# Mutating an antibody Fv against Helicobacter pylori jhp_0960

The starting design was an antibody Fv modelled against the UPF0150 protein jhp_0960 of Helicobacter pylori, with its heavy chain mainly on the target's strands and its light chain against a helix. None of these binders was made or assayed; all structures and binding effects are predictions.

Target: MLINAVIEKDENGYFAFVPFLKGCVSQGKSYEEALRNIKEAIELYLGDLEADELAFLSKKNSVIAPIEIAFA

Starting design: VH: EVQLVQSGAEVKKPGSSVKVSCKASGYLSKFDFVSWVRQAPGQGLEWMGVILPFFGLKNYAQKFQGRVTITADESTSTAYMELSSLRSEDTAVYYCARIKSGYGFALDYWGQGTLVTVSS VL: NFMLTQPHSVSESPGKTVTISCTRSSGKNGGSKVQWYQQRPGSAPTTVIYEDSKRASGVPDRFSGSIDSSSNSASLTISGLKTEDEADYYCQSAKPKELLIVFGGGTKLTVL

Here is the predicted structure of the unmutated complex.
Amino acid sequence: MLINAVIEKDENGYFAFVPFLKGCVSQGKSYEEALRNIKEAIELYLGDLEADELAFLSKKNSVIAPIEIAFA
Amino acid sequence: EVQLVQSGAEVKKPGSSVKVSCKASGYLSKFDFVSWVRQAPGQGLEWMGVILPFFGLKNYAQKFQGRVTITADESTSTAYMELSSLRSEDTAVYYCARIKSGYGFALDYWGQGTLVTVSS
Amino acid sequence: NFMLTQPHSVSESPGKTVTISCTRSSGKNGGSKVQWYQQRPGSAPTTVIYEDSKRASGVPDRFSGSIDSSSNSASLTISGLKTEDEADYYCQSAKPKELLIVFGGGTKLTVL
Repeated sequence: MLINAVIEKDENGYFAFVPFLKGCVSQGKSYEEALRNIKEAIELYLGDLEADELAFLSKKNSVIAPIEIAFA
Repeated sequence: EVQLVQSGAEVKKPGSSVKVSCKASGYLSKFDFVSWVRQAPGQGLEWMGVILPFFGLKNYAQKFQGRVTITADESTSTAYMELSSLRSEDTAVYYCARIKSGYGFALDYWGQGTLVTVSS
Repeated sequence: NFMLTQPHSVSESPGKTVTISCTRSSGKNGGSKVQWYQQRPGSAPTTVIYEDSKRASGVPDRFSGSIDSSSNSASLTISGLKTEDEADYYCQSAKPKELLIVFGGGTKLTVL
């Protein structure tokens, strides 16, 4: 099962969240730490789901589409 | 390291409301949660609710639904818990605690507690 | 929702080992981690164990946490008991999707 996460960086570190999983967030001092932590957070989140909820998530078809905007 | 400093003790009459503040001194990550927990005299810890301020996500314990409001002001690093329609059984120490995201929902830093006494 | 059940009290002699249990109510075993807090009279709770078995900063290695998934339970073990370990101990877990946090009823540890 693949789950998409968003990882952002600011002056205080790396921050990760999962758009499909409300409240599934993590952080780290590096990209690799934040990635490790969001994977653990996802696993905890999914481990609390019933079998039918897991089946529904595994059937989702989603894409990441970068959209270029002329904004100046 | 984070310190959570809560507002001072309060004495309230039945039927009134109380609003307790919890200010973080030090760094509080934008993805950290703040949870509120109370403890009546001689009793155990009782969870009240939690907020993730960055996304505006919150949940309250069923017992407090309709009476509790948890809010946060990110510009001041301060969370608030307001409990309305106070009764004598609401006499307790009220704690705030930080939950660092990615760490199993552990309450790793606790405020010093705020005693709220409800008496006529 | 689920409940966490702890013994009301436990006692043991200095230098010995005590184990405090925390049993999640029946139903499907959730994936959330278990934390342990120590609270001395008049003080705020402090974290001793997080994520099942990790010690919080400054906590002696005589404190350990473990999980028994087959019995849906967690344990806090304190070896080499000292009189300063006398306190109330709470387990805590969560349901991350629901933003639900659950505490056990607490266990009073007496060191005789």

Numbering is sequential along each chain. Binder residues are marked heavy or light, and unmarked residues belong to the target.

Heavy F31, F33, L52 and F55 covered a hydrophobic patch around target F15, F17 and V25. Nearby, heavy K30 formed salt bridges with E8 and D10, while heavy S29, D32 and S101 hydrogen-bonded to target Q27. Light K95, P96 and K97 in CDR-L3 lay along the helix carrying target L44, Y45 and D48.

## 1. Heavy Y27W, heavy L57Y, light K95N

Predicted affinity decreased sharply with these mutations. In the starting design, heavy Y27 had rested on N12, heavy L57 on K22 and light K95 on D48. The mutant could not be placed reliably on the target, so the cause remained unclear.

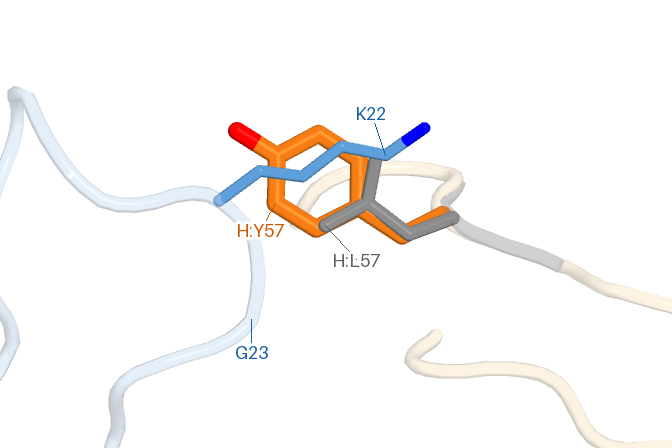
Heavy L57Y is shown near target K22 and G23, with the old side chain gray, the new one orange and target residues blue. Each close-up shows one of several predicted models, with close polar atoms joined by dashes; a bond that most other predictions lack is treated as absent in the text.

## 2. Heavy F31H, heavy F54Y, light K97S

This mutant was a better predicted binder than the start and became the incumbent. Heavy F54 had lacked a stable contact, whereas tyrosine, with its added hydroxyl, hydrogen-bonded to E8 and lay against F15. Light S97 gave up the lysine's salt bridge to E53 but stayed on Y45 and hydrogen-bonded to D48 through both side chain and backbone.

Heavy H31 kept only F15 from the phenylalanine's broad footprint, and heavy K30 lost its bridge to E8. The new hydrogen bonds may have outweighed these losses, though no mutation could be credited individually.

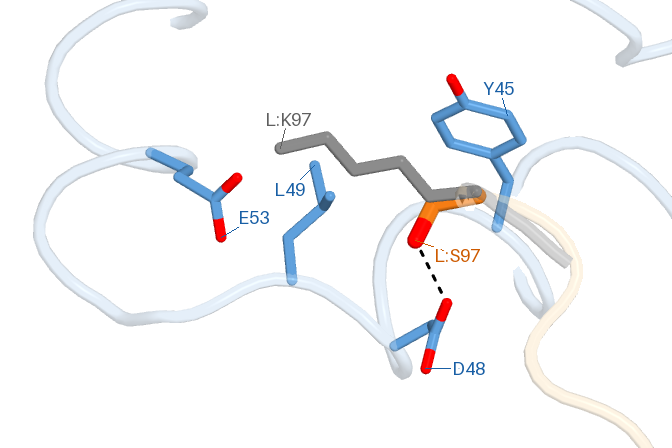
Light K97S is shown with target Y45, D48, L49 and E53.

## 3. Heavy S101N, light P96L, light S97E

Predicted binding was essentially unchanged, and the incumbent stayed. Heavy N101 bonded to the backbone of Q27, replacing the serine's contacts with V25 and Q27. Light L96 added packing against Y45 and a backbone hydrogen bond to D48, while light E97 lost the serine's bonds to D48 and brought negative charge near E53. Gains and losses may have cancelled.

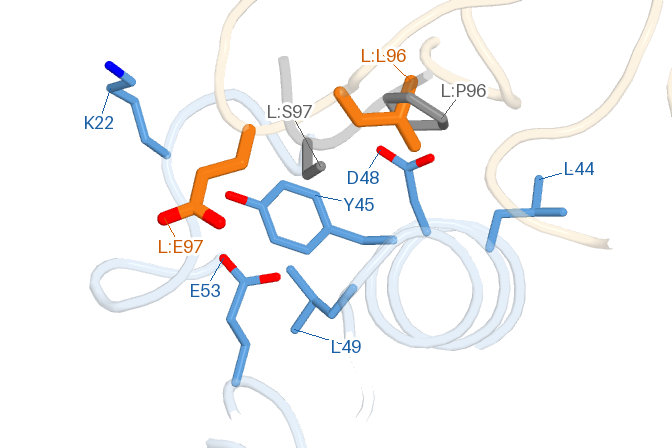
Light S97E and P96L appear with target residues including Y45, D48 and E53.

## 4. Heavy L28T

Heavy L28T increased predicted affinity and was carried forward. The leucine in CDR-H1 had made no lasting contact, but threonine hydrogen-bonded to N12 in a target loop. A small hydroxyl-bearing side chain probably suited this polar edge better than a hydrocarbon.

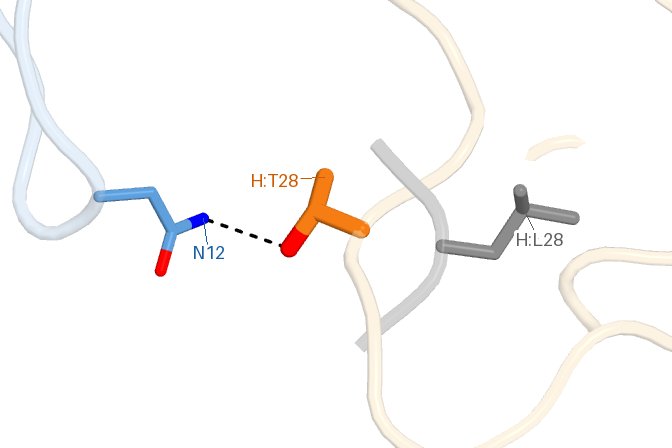
Heavy L28T is shown beside target N12.

## 5. Heavy H31W, light K33V, light K95Y

Predicted binding was far weaker than the incumbent's. Heavy W31 spread beyond the histidine's F15 contact to D10, N12, G13, Y14 and Q27, and light Y95 added a bond to the D48 backbone. However, light V33 scarcely reached L44, on which the lysine had rested, and hydrogen bonds from heavy S101 to Q27 and light S97 to D48 disappeared. The larger rings may have gained contact at their neighbours' expense.

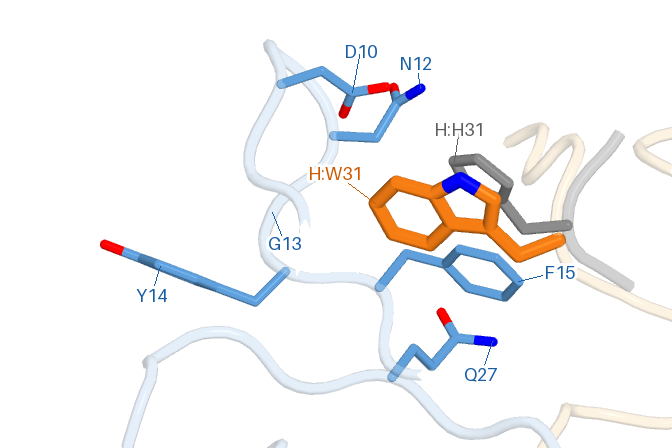
Heavy H31W appears with target D10, N12, G13, Y14, F15 and Q27.

## 6. Heavy D32Y, light G31K, light K33Y

A slight increase in predicted affinity made this mutant the incumbent. Heavy Y32 lay against Q27, where the aspartate had hydrogen-bonded. In CDR-L1, light K31 took over packing against L44, which the glycine had only grazed, while light Y33 had no stable partner. Heavy T28 also gained a hydrogen bond to D10, and the heavy H31 backbone bonded to Q27, although heavy F55 and S101 lost some packing. The small benefit may therefore have been partly indirect.

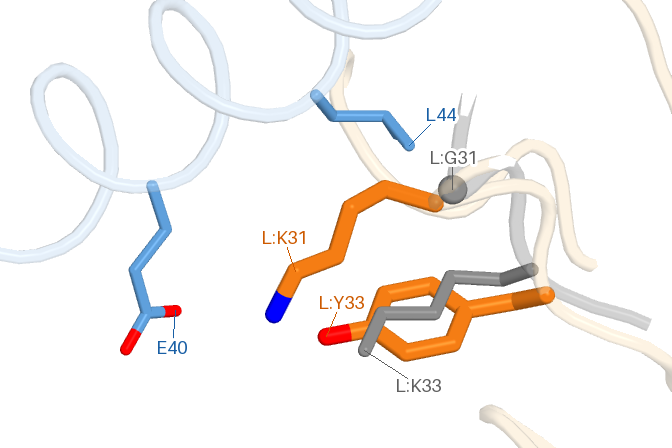
Light K33Y and G31K are shown with target E40 and L44.

## 7. Heavy S101F, heavy Y103R, light E98R

This combination was expected to hurt binding severely. Heavy F101 reached F15, S26 and Q27, where the serine had only brushed Q27. Heavy R103 exchanged the tyrosine's L44 contact for a salt bridge to E40, and light R98, at a previously unengaged position, paired with E53. Yet the binder shifted, and heavy T28 lost its side-chain bonds to D10 and N12. The new charge pairs apparently did not compensate.

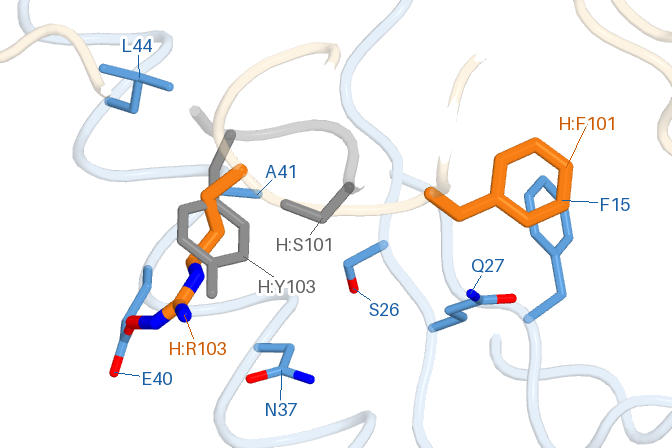
Heavy Y103R and S101F appear with target residues including F15, Q27, E40 and L44.

## 8. Heavy F55Y, light K31D, light S97W

The mutant was a much poorer predicted binder. In the incumbent, heavy F55 contacted F17, light K31 contacted L44 and light S97 bonded to D48. No dependable pose emerged for comparison, although tryptophan necessarily removed the serine's bonding hydroxyl.

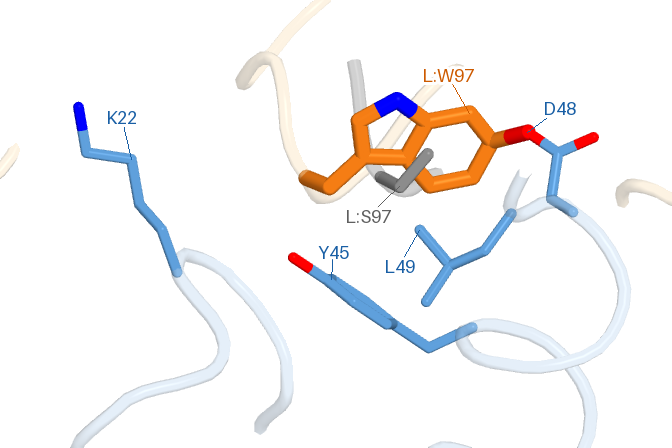
Light S97W is shown with target K22, Y45, D48 and L49.

## 9. Heavy H31N

Heavy H31N alone caused a large decrease in predicted affinity. Asparagine still touched F15, but the backbone bond to Q27 was lost, and heavy T28 traded its bonds to D10 and N12 for a bond to E11. The shorter side chain may have been unable to hold CDR-H1 in the same register.

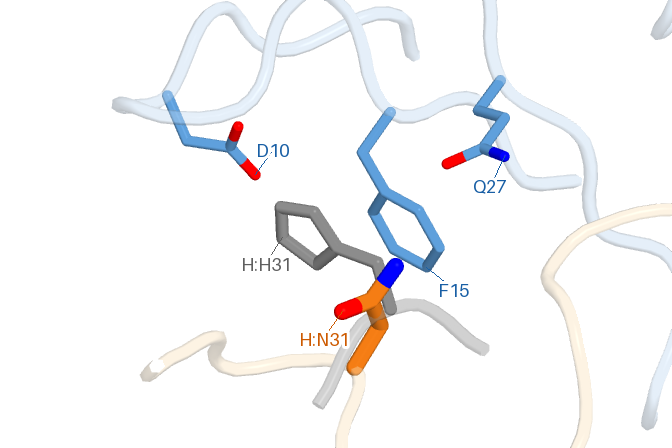
Heavy H31N appears with target D10, F15 and Q27.

## 10. Heavy H31Y, heavy Y103S, light P96V

These mutations left predicted affinity about level and were not kept. Like histidine, heavy Y31 contacted F15 and bonded through its backbone to Q27. Heavy S103 lost most of the tyrosine's packing against A41 and L44, while light V96 gained L44, Y45 and a backbone bond to D48. The light chain may have recovered what the heavy chain surrendered on the helix.

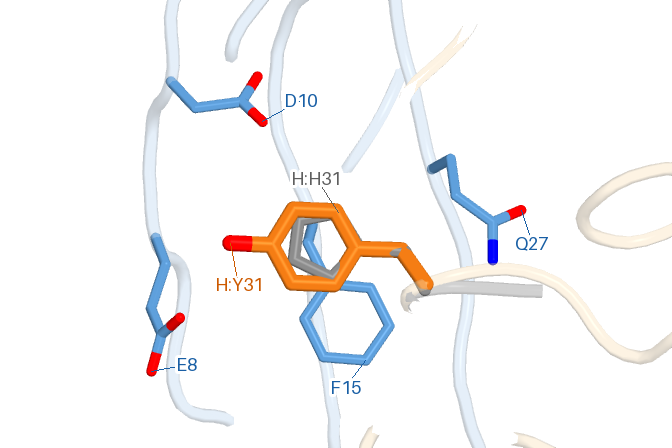
Heavy H31Y is shown with target E8, D10, F15 and Q27.

## 11. Heavy Y32T

With heavy Y32T, predicted binding was much weaker. Threonine did not maintain the tyrosine's contact with Q27, the binder moved, and heavy T28 lost its bonds to D10 and N12. Heavy K30 and H31 found contacts with target E8 instead. The ring probably helped to seat the whole loop.

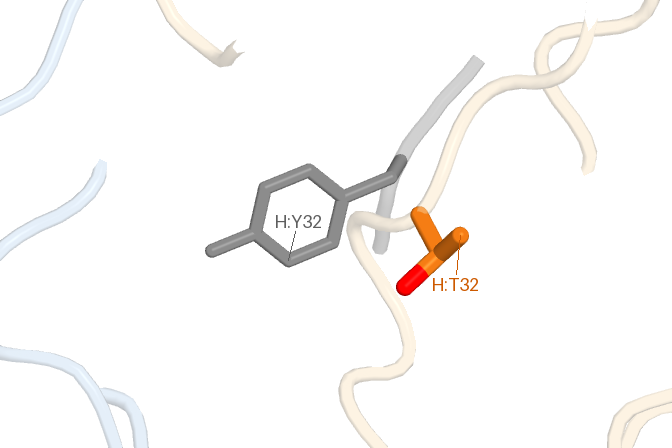
Heavy Y32T is shown with the old binder overlaid on the new pose and no target residue near enough to draw.

## 12. Heavy H31F, heavy Y54F, light K31G

Restoring these starting residues decreased predicted affinity steeply. In the incumbent, heavy H31 had engaged F15 and Q27, heavy Y54 had bonded to E8, and light K31 had lain against L44. Phenylalanine lacks tyrosine's hydroxyl and glycine has no side chain to pack, but without a trustworthy pose these explanations remained tentative.

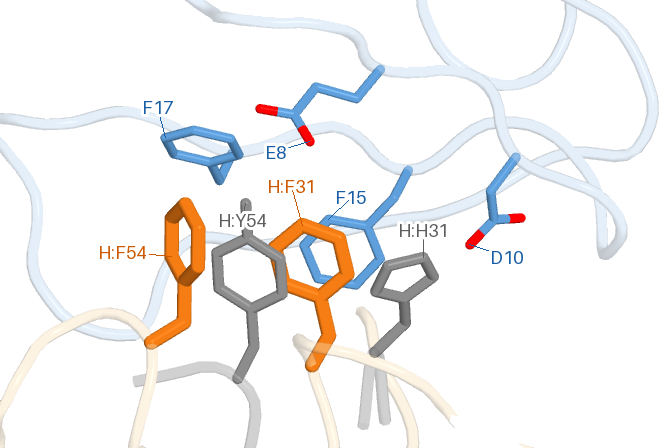
Heavy H31F and Y54F appear with target E8, D10, F15 and F17.

## 13. Light K31W

Light K31W made little difference to predicted binding, so the incumbent remained. Tryptophan lost the lysine's contact with L44, while light K28 gained a salt bridge to D48. Either the L44 contact mattered little or the new bridge offset its loss.

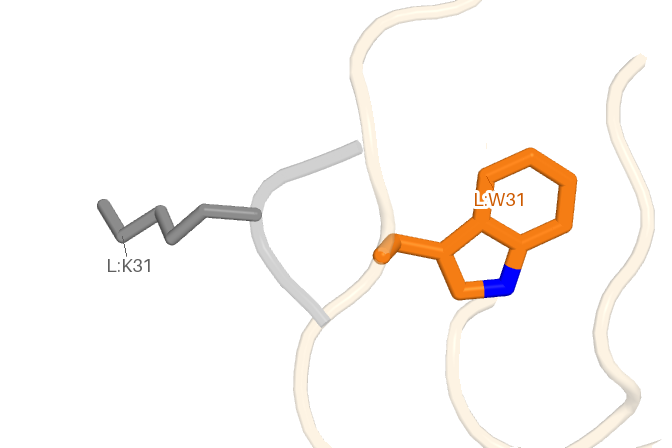
Light K31W is shown with the old binder superimposed on the new pose and no target residue within drawing range.

## 14. Heavy T28Q

Heavy T28Q gave a poorer predicted binder. Glutamine kept a hydrogen bond to D10 but only rested against N12, to which threonine had bonded. Contacts gained elsewhere, including heavy F55 on F15, did not make up the difference. Threonine's shorter reach probably matched this loop more closely.

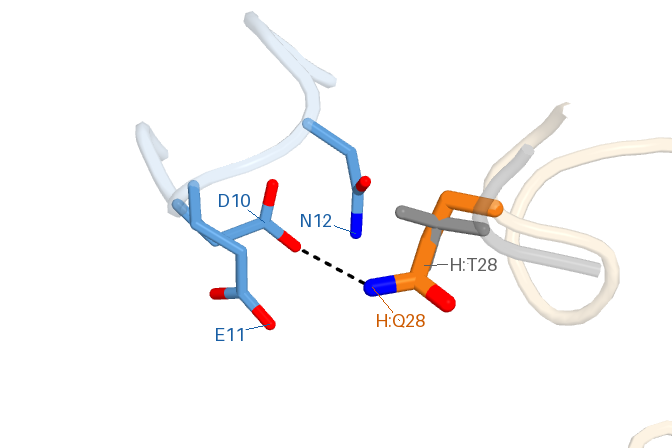
Heavy T28Q appears with target D10, E11 and N12.

## 15. Heavy H31K

Predicted affinity decreased with heavy H31K. Lysine preserved the F15 contact and the backbone bond to Q27, and it added salt bridges to E8 and D10, so the contacts did not explain the result. The cost of desolvating and ordering a flexible charged side chain was one possibility.

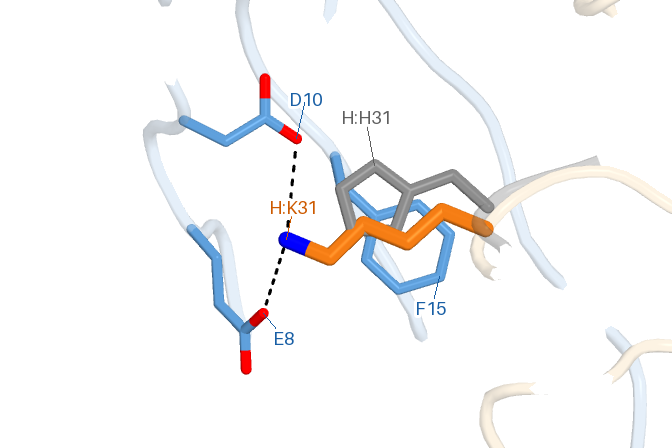
Heavy H31K is shown with target E8, D10 and F15.

## 16. Light S97H

Light S97H was expected to hurt binding greatly. Histidine lay against Y45, D48 and L49 but lost the serine's side-chain and backbone bonds to D48. The binder shifted, and across the interface the bonds from heavy T28 to D10 and heavy H31 to Q27 broke. The small serine appeared to anchor the overall pose.

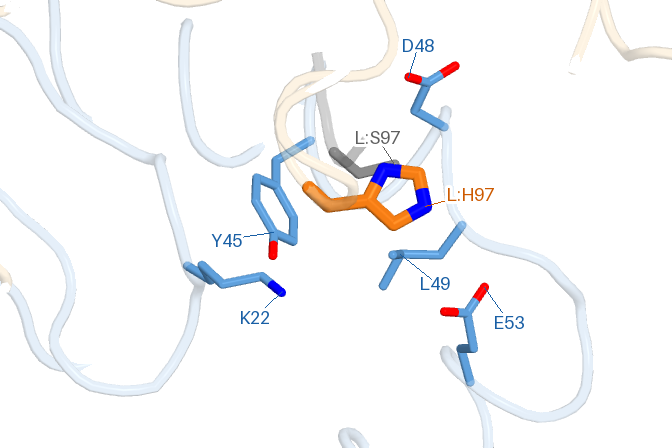
Light S97H appears with target K22, Y45, D48, L49 and E53.

## 17. Heavy Y32T, heavy L52K, heavy G102Y

Predicted binding was far weaker for this mutant, and no reliable pose was found. Heavy Y32T, which removed the ring on Q27, had already been damaging alone. Heavy L52K put a charge where leucine had met hydrophobic V25, and heavy G102Y added bulk where glycine had skimmed V25, S26 and Q27. Either could have added to the harm.

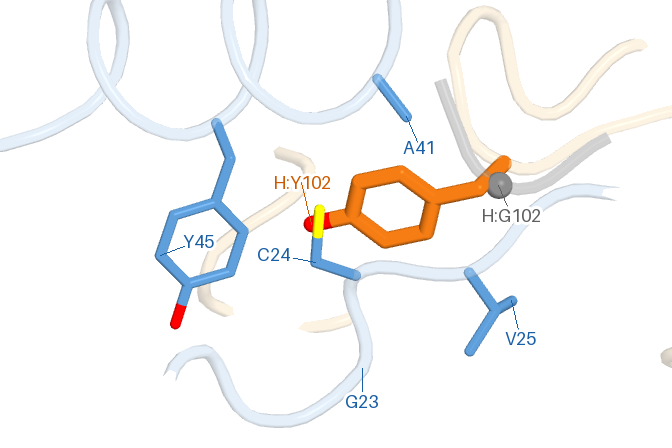
Heavy G102Y is shown with target G23, C24, V25, A41 and Y45.

## 18. Heavy T28Y, heavy Y54F, heavy G102I

A large decrease in predicted affinity followed these mutations. They removed the threonine that bonded to D10 and N12 and the hydroxyl that bonded to E8, and they put a branched side chain in place of the glycine beside V25. Lost bonds and crowding were both plausible, but the pose was too uncertain to distinguish them.

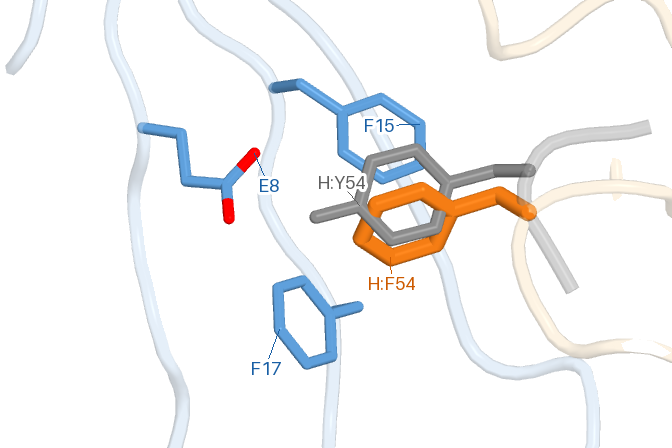
Heavy Y54F appears with target E8, F15 and F17.

## 19. Heavy H31Y, heavy Y54M, light K95R

This mutant was a poorer predicted binder than the incumbent. Heavy M54 retained F15 but lost E8 and F17, and heavy L52 came off V25. Heavy Y31 kept the histidine's contacts and bonded to E8, while light R95 formed a salt bridge with D48, which the lysine had hardly reached. Because heavy H31Y had been tolerated in mutant 10, the loss of heavy Y54 was a likely contributor, although it was not isolated.

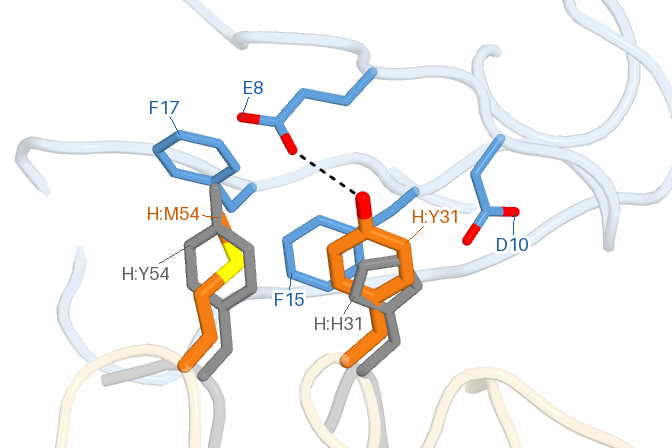
Heavy H31Y and Y54M are shown with target E8, D10, F15 and F17.

## The resulting design

Mutant 6 was the best design overall. It carried heavy L28T, F31H, D32Y and F54Y together with light G31K, K33Y and K97S. Its predicted binding was far stronger than that of the start, and its interface was modelled with moderate confidence.

Final design: VH: EVQLVQSGAEVKKPGSSVKVSCKASGYTSKHYFVSWVRQAPGQGLEWMGVILPYFGLKNYAQKFQGRVTITADESTSTAYMELSSLRSEDTAVYYCARIKSGYGFALDYWGQGTLVTVSS VL: NFMLTQPHSVSESPGKTVTISCTRSSGKNGKSYVQWYQQRPGSAPTTVIYEDSKRASGVPDRFSGSIDSSSNSASLTISGLKTEDEADYYCQSAKPSELLIVFGGGTKLTVL

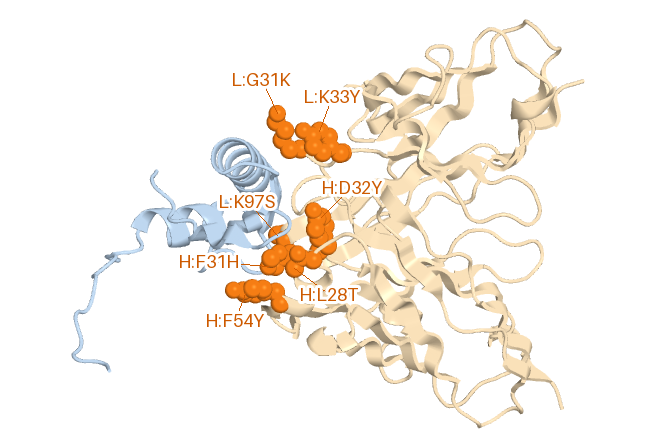
The whole final complex is shown with the target pale blue, the binder pale orange and side chains that differ from the start as orange spheres.

## What the target wants from a binder

The predictions favored small hydroxyl-bearing residues at two separate anchors: threonine at heavy 28 for target D10 and N12, and serine at light 97 for target D48. They also favored rings in CDR-H1, with histidine at heavy 31 against F15 and tyrosine at heavy 32 against Q27. Single mutations supported each of these choices. Tyrosine at heavy 31 was also tolerated in one combination.

On evidence from combined mutations only, tyrosine was preferred at heavy 54, where it could both cover F15 and F17 and bond to E8. Heavy F33, L52, F55 and Y103 supplied further hydrophobic packing, while light 31 appeared more permissive.

The predictions argued against enlarging either anchor, shortening heavy 31 or 32 to a small polar residue, placing lysine at heavy 31 and, less certainly, adding bulk at heavy G102. Extra salt bridges or broader contact did not reliably raise predicted affinity, particularly when the hydrogen bonds to target D10, N12, Q27 or D48 were disturbed.